Biochemist: The target is a bacterial HIT family hydrolase: MEYQPDNIFAKILRNEAPSYKIYEDDATYVMMDIMPESRGHLLVLPKEGAVNIFDISDEAIAACAKTCKKIAPALMKATKADGLIISQFNHAPAGQTVFHLHCHLVPVYEGQSRQSHGRVAADADELQALAKEIASYIE

The starting design is a 63-residue minibinder: MTKYYLGSIVDKEGESYYALKAEDSDQWLALNIKTKELIPIDIVPDATVAIAELDENNKVVFL

A model of the two together, with the target as the first chain:
């Protein structure tokens, strides 16, 4: 599959659409999912325009892994989650629909079921406050 | 104007779509980014990251 530069992640990376930004460096971008699987669901993206694991450079995928590791403690502190799932989907049968590589960071809370993504919108004020809190704990 | 939660999809022919869900609906829609055709879909995007409105020509206006 060829990379399509008009996807929503590409637009966000070009500052053509807003996001609930958590963190950005030279290689990666981190934002909130607004119809989350759980409170604090984040997305970690390479700035490189790669579709998924099959066409990303070694440097860009390594940068994503390092950013996931950097962000995870801040996310856990802000959410007080009991666990964390990190996942990355490749192709539609595996659940990929946005064809710009992204890693999901999904907090897990004991005694709570996760929601399917895309069923319930998070409250905008809570998203903004949580994004700010997570960002305050990075490094 | 109607607010939409917004993600993206790409079909096998290489056509790019926004995936849109209105606040008050359970129905996801695909908006072809080039042609502005708007059709119902059963696909839920794996990430939803923006809120938008559509103008009279189905152009996306990010909020």
């Amino acid at each position: 599959m060829e990379y399509q530069p008009d996807n929503i992640f590409a637009k966000i990376l070009r500052n053509e659409a807003p996001s609930y930004k958590i963190y950005e460096d030279d290689a990666t971008y981190v934002m909130m999912d607004i119809m989350p699987e759980s409170r604090g669901h984040l997305l970690v993206l390479p700035k490189e325009g790669a579709v998924n694991i099959f066409d990303i450079s070694d440097e860009a995928i390594a940068a994503c892994a390092k950013t996931c590791k950097k962000i995870a403690p801040a996310l856990m502190k802000a959410t007080k989650a009991d666990g964390l799932i990190i996942s990355q989907f490749n192709h539609a049968p595996a659940g990929q629909t946005v064809f710009h590589l992204h890693c999901h960071l999904v907090p897990v809370y004991e005694g709570q079921s996760r929601q399917s993504h895309g069923r319930v919108a998070a409250d905008a004020d809570e998203l903004q406050a949580l994004a700010k809190e997570i960002a305050s704990y990075i490094e | 104007m109607t607010k939409y939660y917004l993600g993206s999809i790409v079909d096998k022919e290489g056509e790019s779509y926004y995936a849109l869900k209105a606040e008050d609906s359970d129905q996801w829609l695909a908006l072809n980014i080039k042609t502005k055709e708007l059709i119902p879909i059963d696909i839920v995007p794996d990430a939803t990251v923006a809120i938008a409105e559509l103008d009279e020509n189905n152009k996306v206006v990010f909020l």

Where do they meet?

Structural biologist: The binder's loop around D46 meets target T97, V98 and H102, and the following strand rests on a hydrophobic patch of target I8, F9, I12 and M31. Target I34 and M35 offer another nonpolar surface. All structures and binding outcomes here are predictions, not measurements.

Biochemist: What about the binder mutations V44A and V49L? V44 grazes target T97, H117 and G118, while V49 sits in the hydrophobic patch.

Structural biologist: Predicted affinity decreases sharply. L49 also reaches target L43, but binder P45 and D46 each lose a hydrogen bond. The longer side chain may displace the loop, though V44A could contribute.

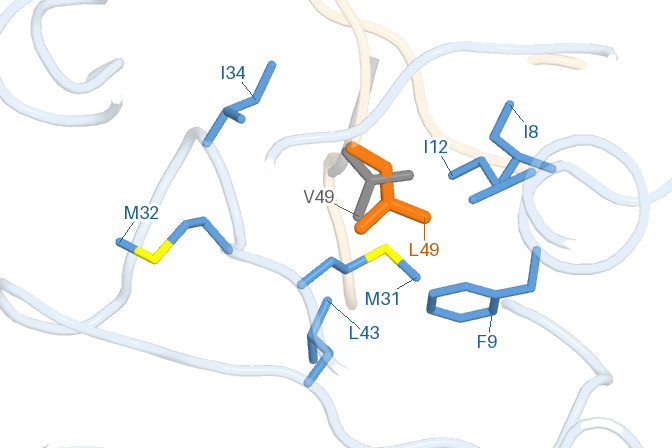
V49L beside target I8, F9, I12 and M31, with the old side chain gray, the new orange and target residues blue. Dashes in these pictures mark polar contacts in a single prediction; the text follows the consensus of the predictions, so the two can differ.

Biochemist: And Y5F with I51T? Both are strand positions: Y5 touches target I34, M35 and A121, and I51 touches I34.

Structural biologist: The pair is expected to help, and this design becomes the current lead. F5 keeps the same partners and T51 only brushes I34, so the contacts don't explain the gain.

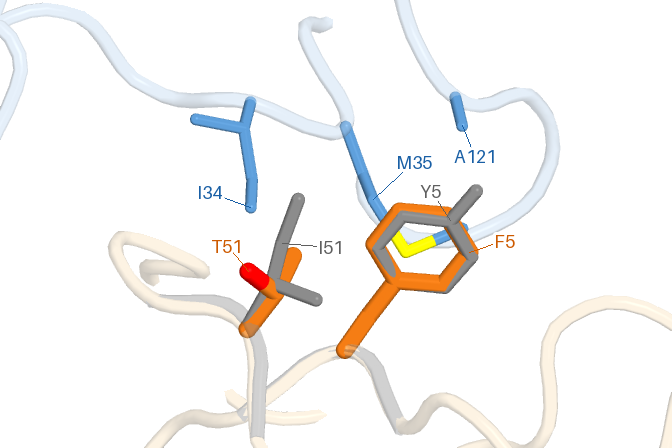
Y5F and I51T near target I34, M35 and A121.

Biochemist: How about K21R, P45I and D46S? K21 contacts target M35, P45's backbone bonds to H117, and D46 hydrogen-bonds to T97, V98 and H102.

Structural biologist: They are expected to hurt badly. R21 gains bonds to the target backbone and I45 keeps the H117 bond, but S46 loses V98 and H102. Serine probably cannot replace a carboxylate that accepts several hydrogen bonds at once.

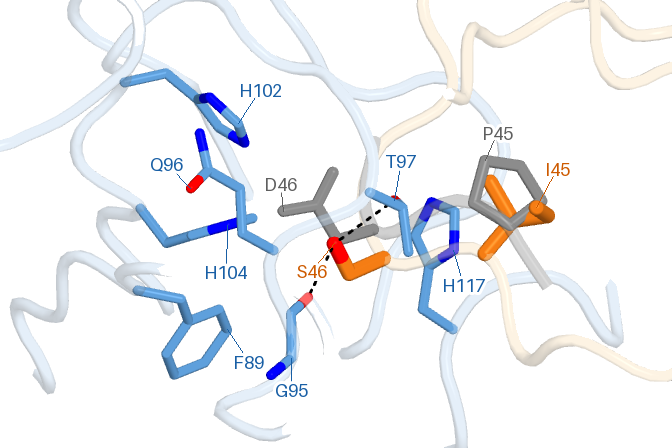
D46S and P45I near target T97, H102 and H117.

Biochemist: What of L6I, V44F and V49L? L6 lies against target I8, V44 makes only glancing contact, and V49 occupies the patch.

Structural biologist: There is a large decrease in predicted affinity. I6 loses target I8, F44 reaches target G118 and R119, and L49 keeps valine's partners. Binder D46 again loses a bond to T97, hinting that leucine at 49 disturbs the loop.

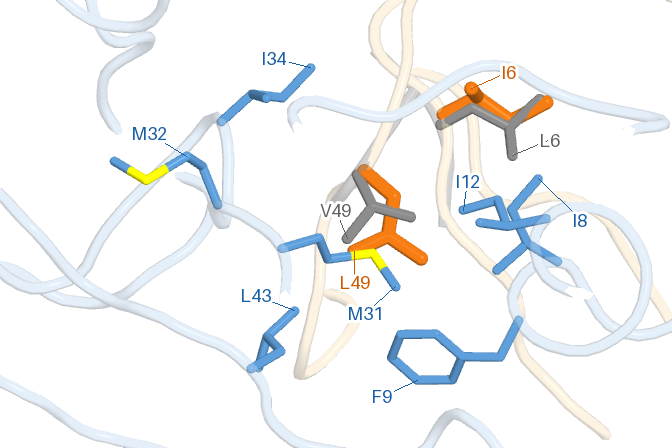
V49L and L6I near target I8, F9, I12 and M31.

Biochemist: Take F5Y with I33Q. F5 touches target I34, M35 and A121, and the loop residue I33 touches target D6.

Structural biologist: Predicted affinity increases, making this the current lead. Y5 keeps those contacts, Q33 adds a hydrogen bond to D6's backbone, and binder Y18 gains one to target K11. An amide plausibly suits this polar spot better than isoleucine, though neither mutation is isolated.

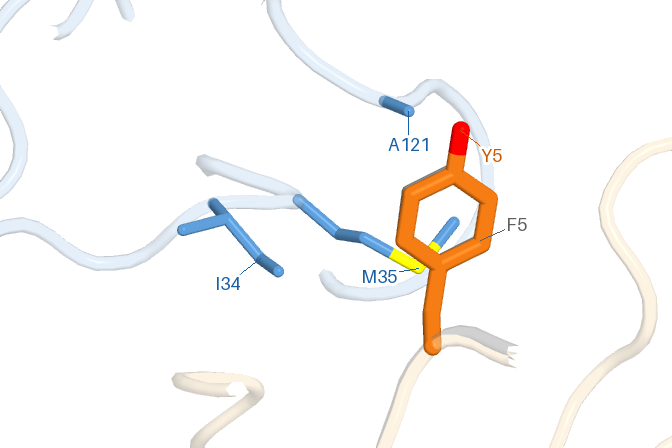
F5Y near target I34, M35 and A121.

Biochemist: And Y5W with Y18W? Y5 covers that same surface, and Y18, on the second strand, bonds to target K11.

Structural biologist: This is expected to hurt. W5 finds no new partners, while W18 spreads over target N7, I8 and K11 without the hydrogen bond. The added bulk may fit less well.

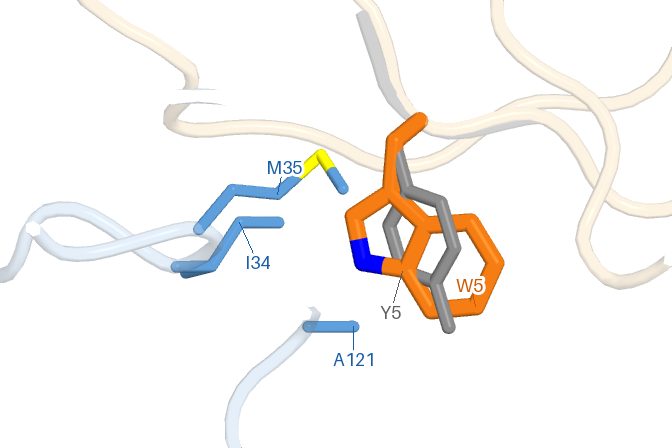
Y5W near target I34, M35 and A121.

Biochemist: What about G7S, Y17S and T48V? G7 skims target I8, and Y17 has no stable contact. T48 rests on target I34 and M35, its backbone bonding to D33, I34 and H117.

Structural biologist: Together they increase predicted affinity and are carried into the current lead. V48 keeps the D33 and I34 bonds and trades the H117 bond for packing. S7 makes little contact and S17 nothing steady. Valine, shaped like threonine, may better suit the nonpolar neighbors, but the credit could be shared.

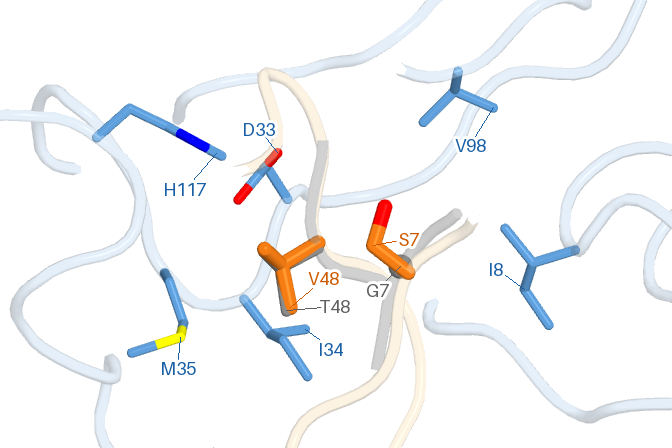
T48V and G7S near target I8, D33, I34, M35 and H117.

Biochemist: Consider L6F, S8D and I9V in the first strand. L6 touches target I8, S8 touches N7 and bonds to I8's backbone, and I9 grazes T97.

Structural biologist: Predicted affinity decreases. The replacements keep most of those contacts, but binder S16 and Q33 lose bonds to target D6, and binder D46 loses its V98 bond. The new carboxylate may be unwelcome near acidic D6.

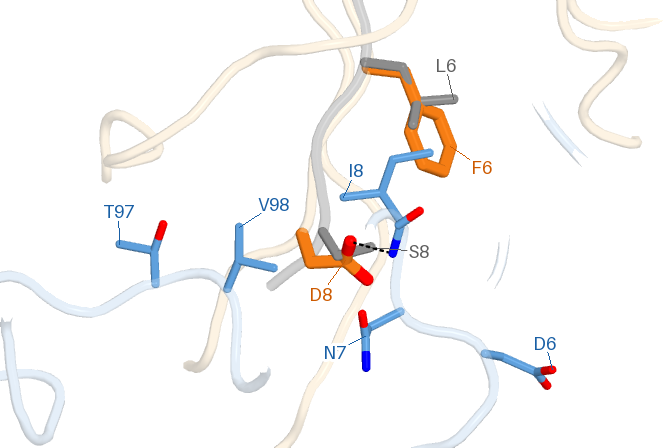
S8D and L6F near target D6, N7 and I8.

Biochemist: What happens with D46H and V49N? D46 holds the network around target T97 and H102, and V49 the hydrophobic patch.

Structural biologist: They are expected to hurt greatly. H46 loses the V98 and H102 bonds. N49 bonds to target M32's backbone but gives up I8 and I12. Both look mismatched: a ring replaces the carboxylate, and an amide enters greasy surroundings.

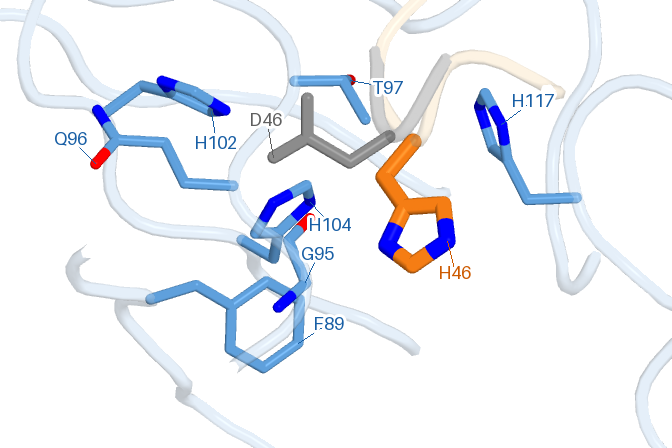
D46H near target G95, T97 and H102.

Biochemist: And S7D with A47V? S7 brushes target I8 and V98, while A47, in the loop, nestles against target F9 and L43.

Structural biologist: Predicted affinity decreases steeply. V47 adds target V98 and H102, while binder D46 loses target H104. Valine may crowd the aspartate's site, and the new charge at 7 could also cost something.

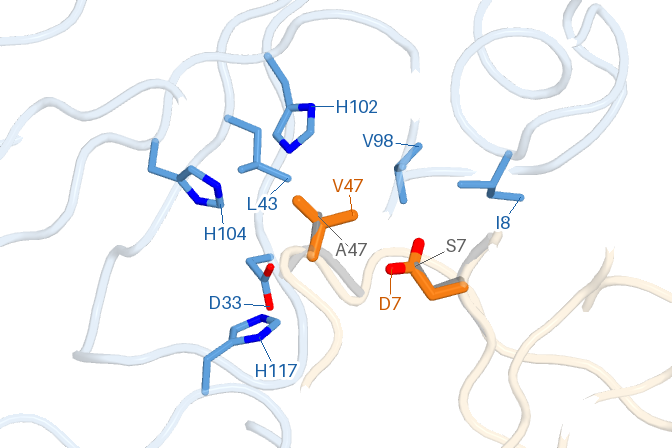
A47V and S7D near target L43, V98, H102 and H104.

Biochemist: How about Y5H and V61K? Y5 lies on target I34, M35 and A121, and V61 has no lasting contact.

Structural biologist: Predicted affinity is essentially unchanged, so the current lead stays. H5 keeps the same partners and K61 stays off the target. Position 5 seems to accept different rings.

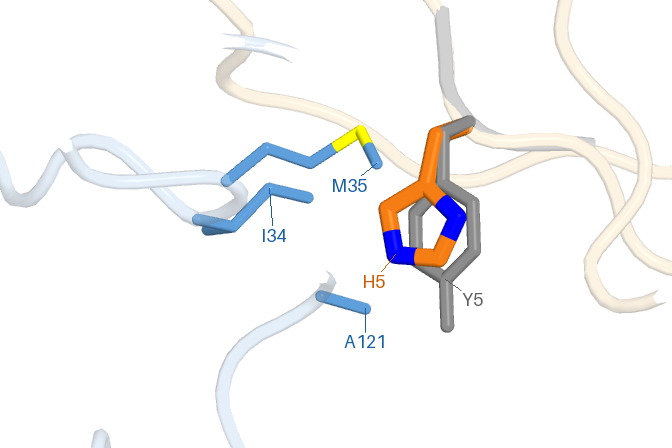
Y5H near target I34, M35 and A121.

Biochemist: What of V44E, V49I and F62Y? V44 touches target G118, V49 the patch, and F62 target I8, K11, A17 and P18.

Structural biologist: The combination is expected to hurt. E44 forms a salt bridge with target R119, but I49 loses I8 and Y62 loses K11. Poorer packing may outweigh the new charge pair.

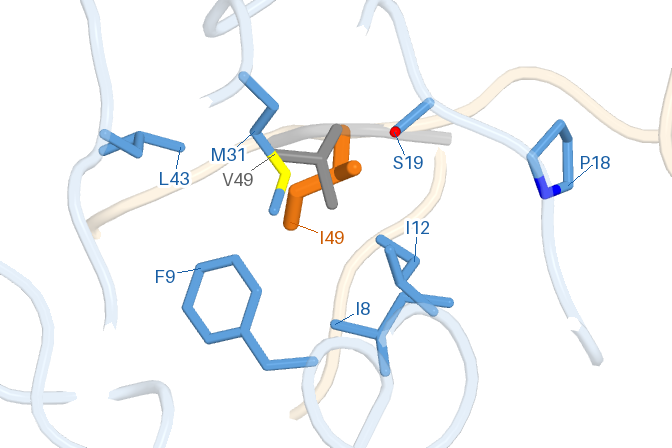
V49I near target I8, F9, I12 and M31.

Biochemist: And Y18M with A50G? Y18 leans on target K11, and A50 on target I8.

Structural biologist: These decrease predicted affinity. M18 touches both K11 and I8, but G50 loses I8 and merely skims target I34. Glycine removes a methyl group and may loosen the strand carrying binder V49.

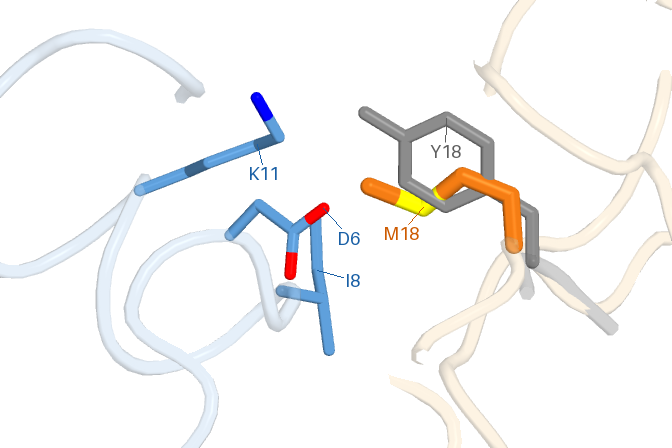
Y18M near target D6, I8 and K11.

Biochemist: Take Y5F with L6Q. Y5 contacts target I34, M35 and A121, and L6 contacts target I8.

Structural biologist: Predicted affinity decreases greatly. F5 keeps its partners, whereas Q6 hardly reaches I8. Since F5 appears in an earlier lead, losing the hydrophobic leucine is the likelier cause.

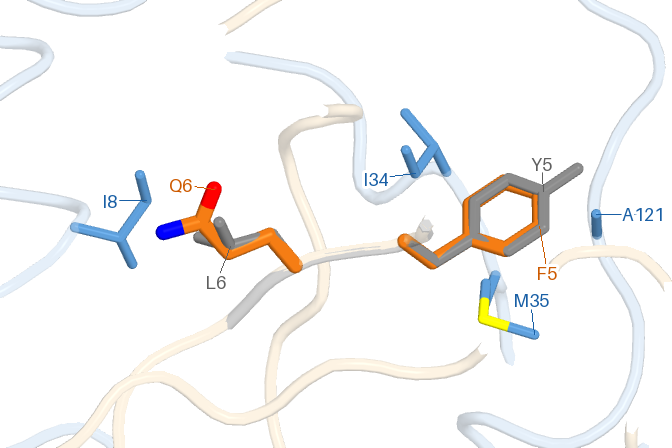
Y5F and L6Q near target I8, I34, M35 and A121.

Biochemist: What about S8G and I43T? S8 touches target N7 and bonds to I8's backbone, and I43 rests on target T97.

Structural biologist: They are expected to hurt. Both replacements make only faint contact, the bond to I8 disappears, and binder D46 loses its bond to target V98. The original side chains may help seat the loop.

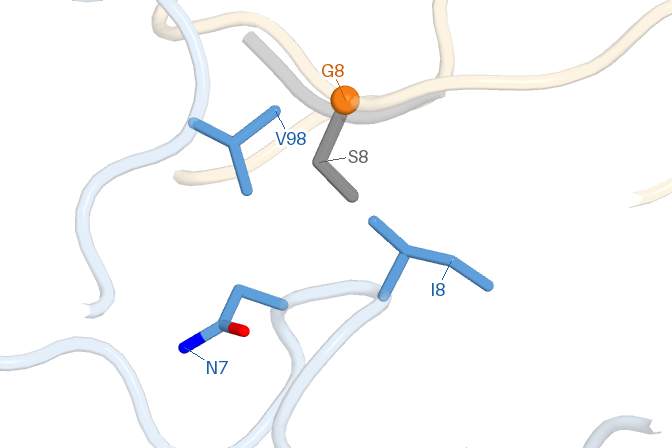
S8G near target N7, I8 and V98.

Biochemist: And A47W with V49F? A47 touches target F9 and L43, and V49 touches I8, F9, I12 and M31.

Structural biologist: Predicted affinity decreases sharply. The binder cannot be placed reliably, so no new contacts can be described. The large rings probably exceed the available space.

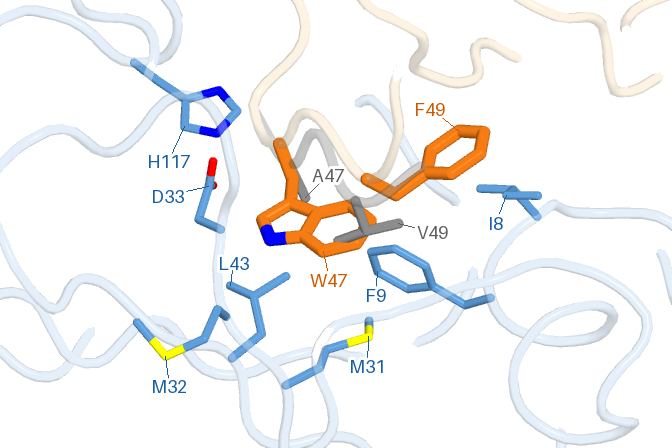
A47W and V49F with target I8, F9, M31 and L43.

Biochemist: Which design is best overall?

Structural biologist: The one carrying G7S, Y17S, I33Q, T48V and I51T. Its interface is confidently modelled, and its predicted affinity is far above the starting design's: MTKYYLSSIVDKEGESSYALKAEDSDQWLALNQKTKELIPIDIVPDAVVATAELDENNKVVFL

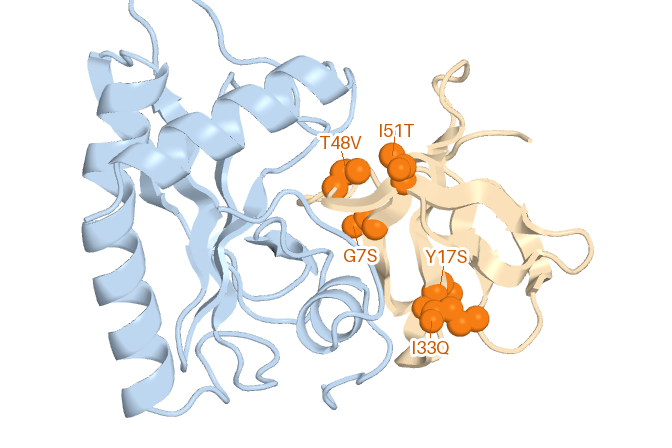
The final complex, with the target pale blue, the binder pale orange and side chains that differ from the start as orange spheres.

Biochemist: So what does this target want from a binder?

Structural biologist: The mutations come in groups, so single-position preferences are inferences. The predictions favor an aspartate at binder position 46, bonding to target T97, V98 and H102, followed by compact nonpolar residues: alanine at 47, valine at 48 against target I34 and M35, valine at 49 in the hydrophobic patch, and alanine at 50.

Around that core, they favor binder L6 and F62 against target I8, a serine at 8 bonding to its backbone, Y18 beside target K11, and neutral hydrogen-bonding side chains at 16 and 33 facing target D6. Binder position 5 appears to tolerate tyrosine, phenylalanine or histidine.

They disfavor replacing D46, enlarging 47 or 49, making 6 or 49 polar, putting acids at 7 or 8, and trimming 8 or 50 to glycine. Extra contacts at the rim do not appear to make up for a disturbed core.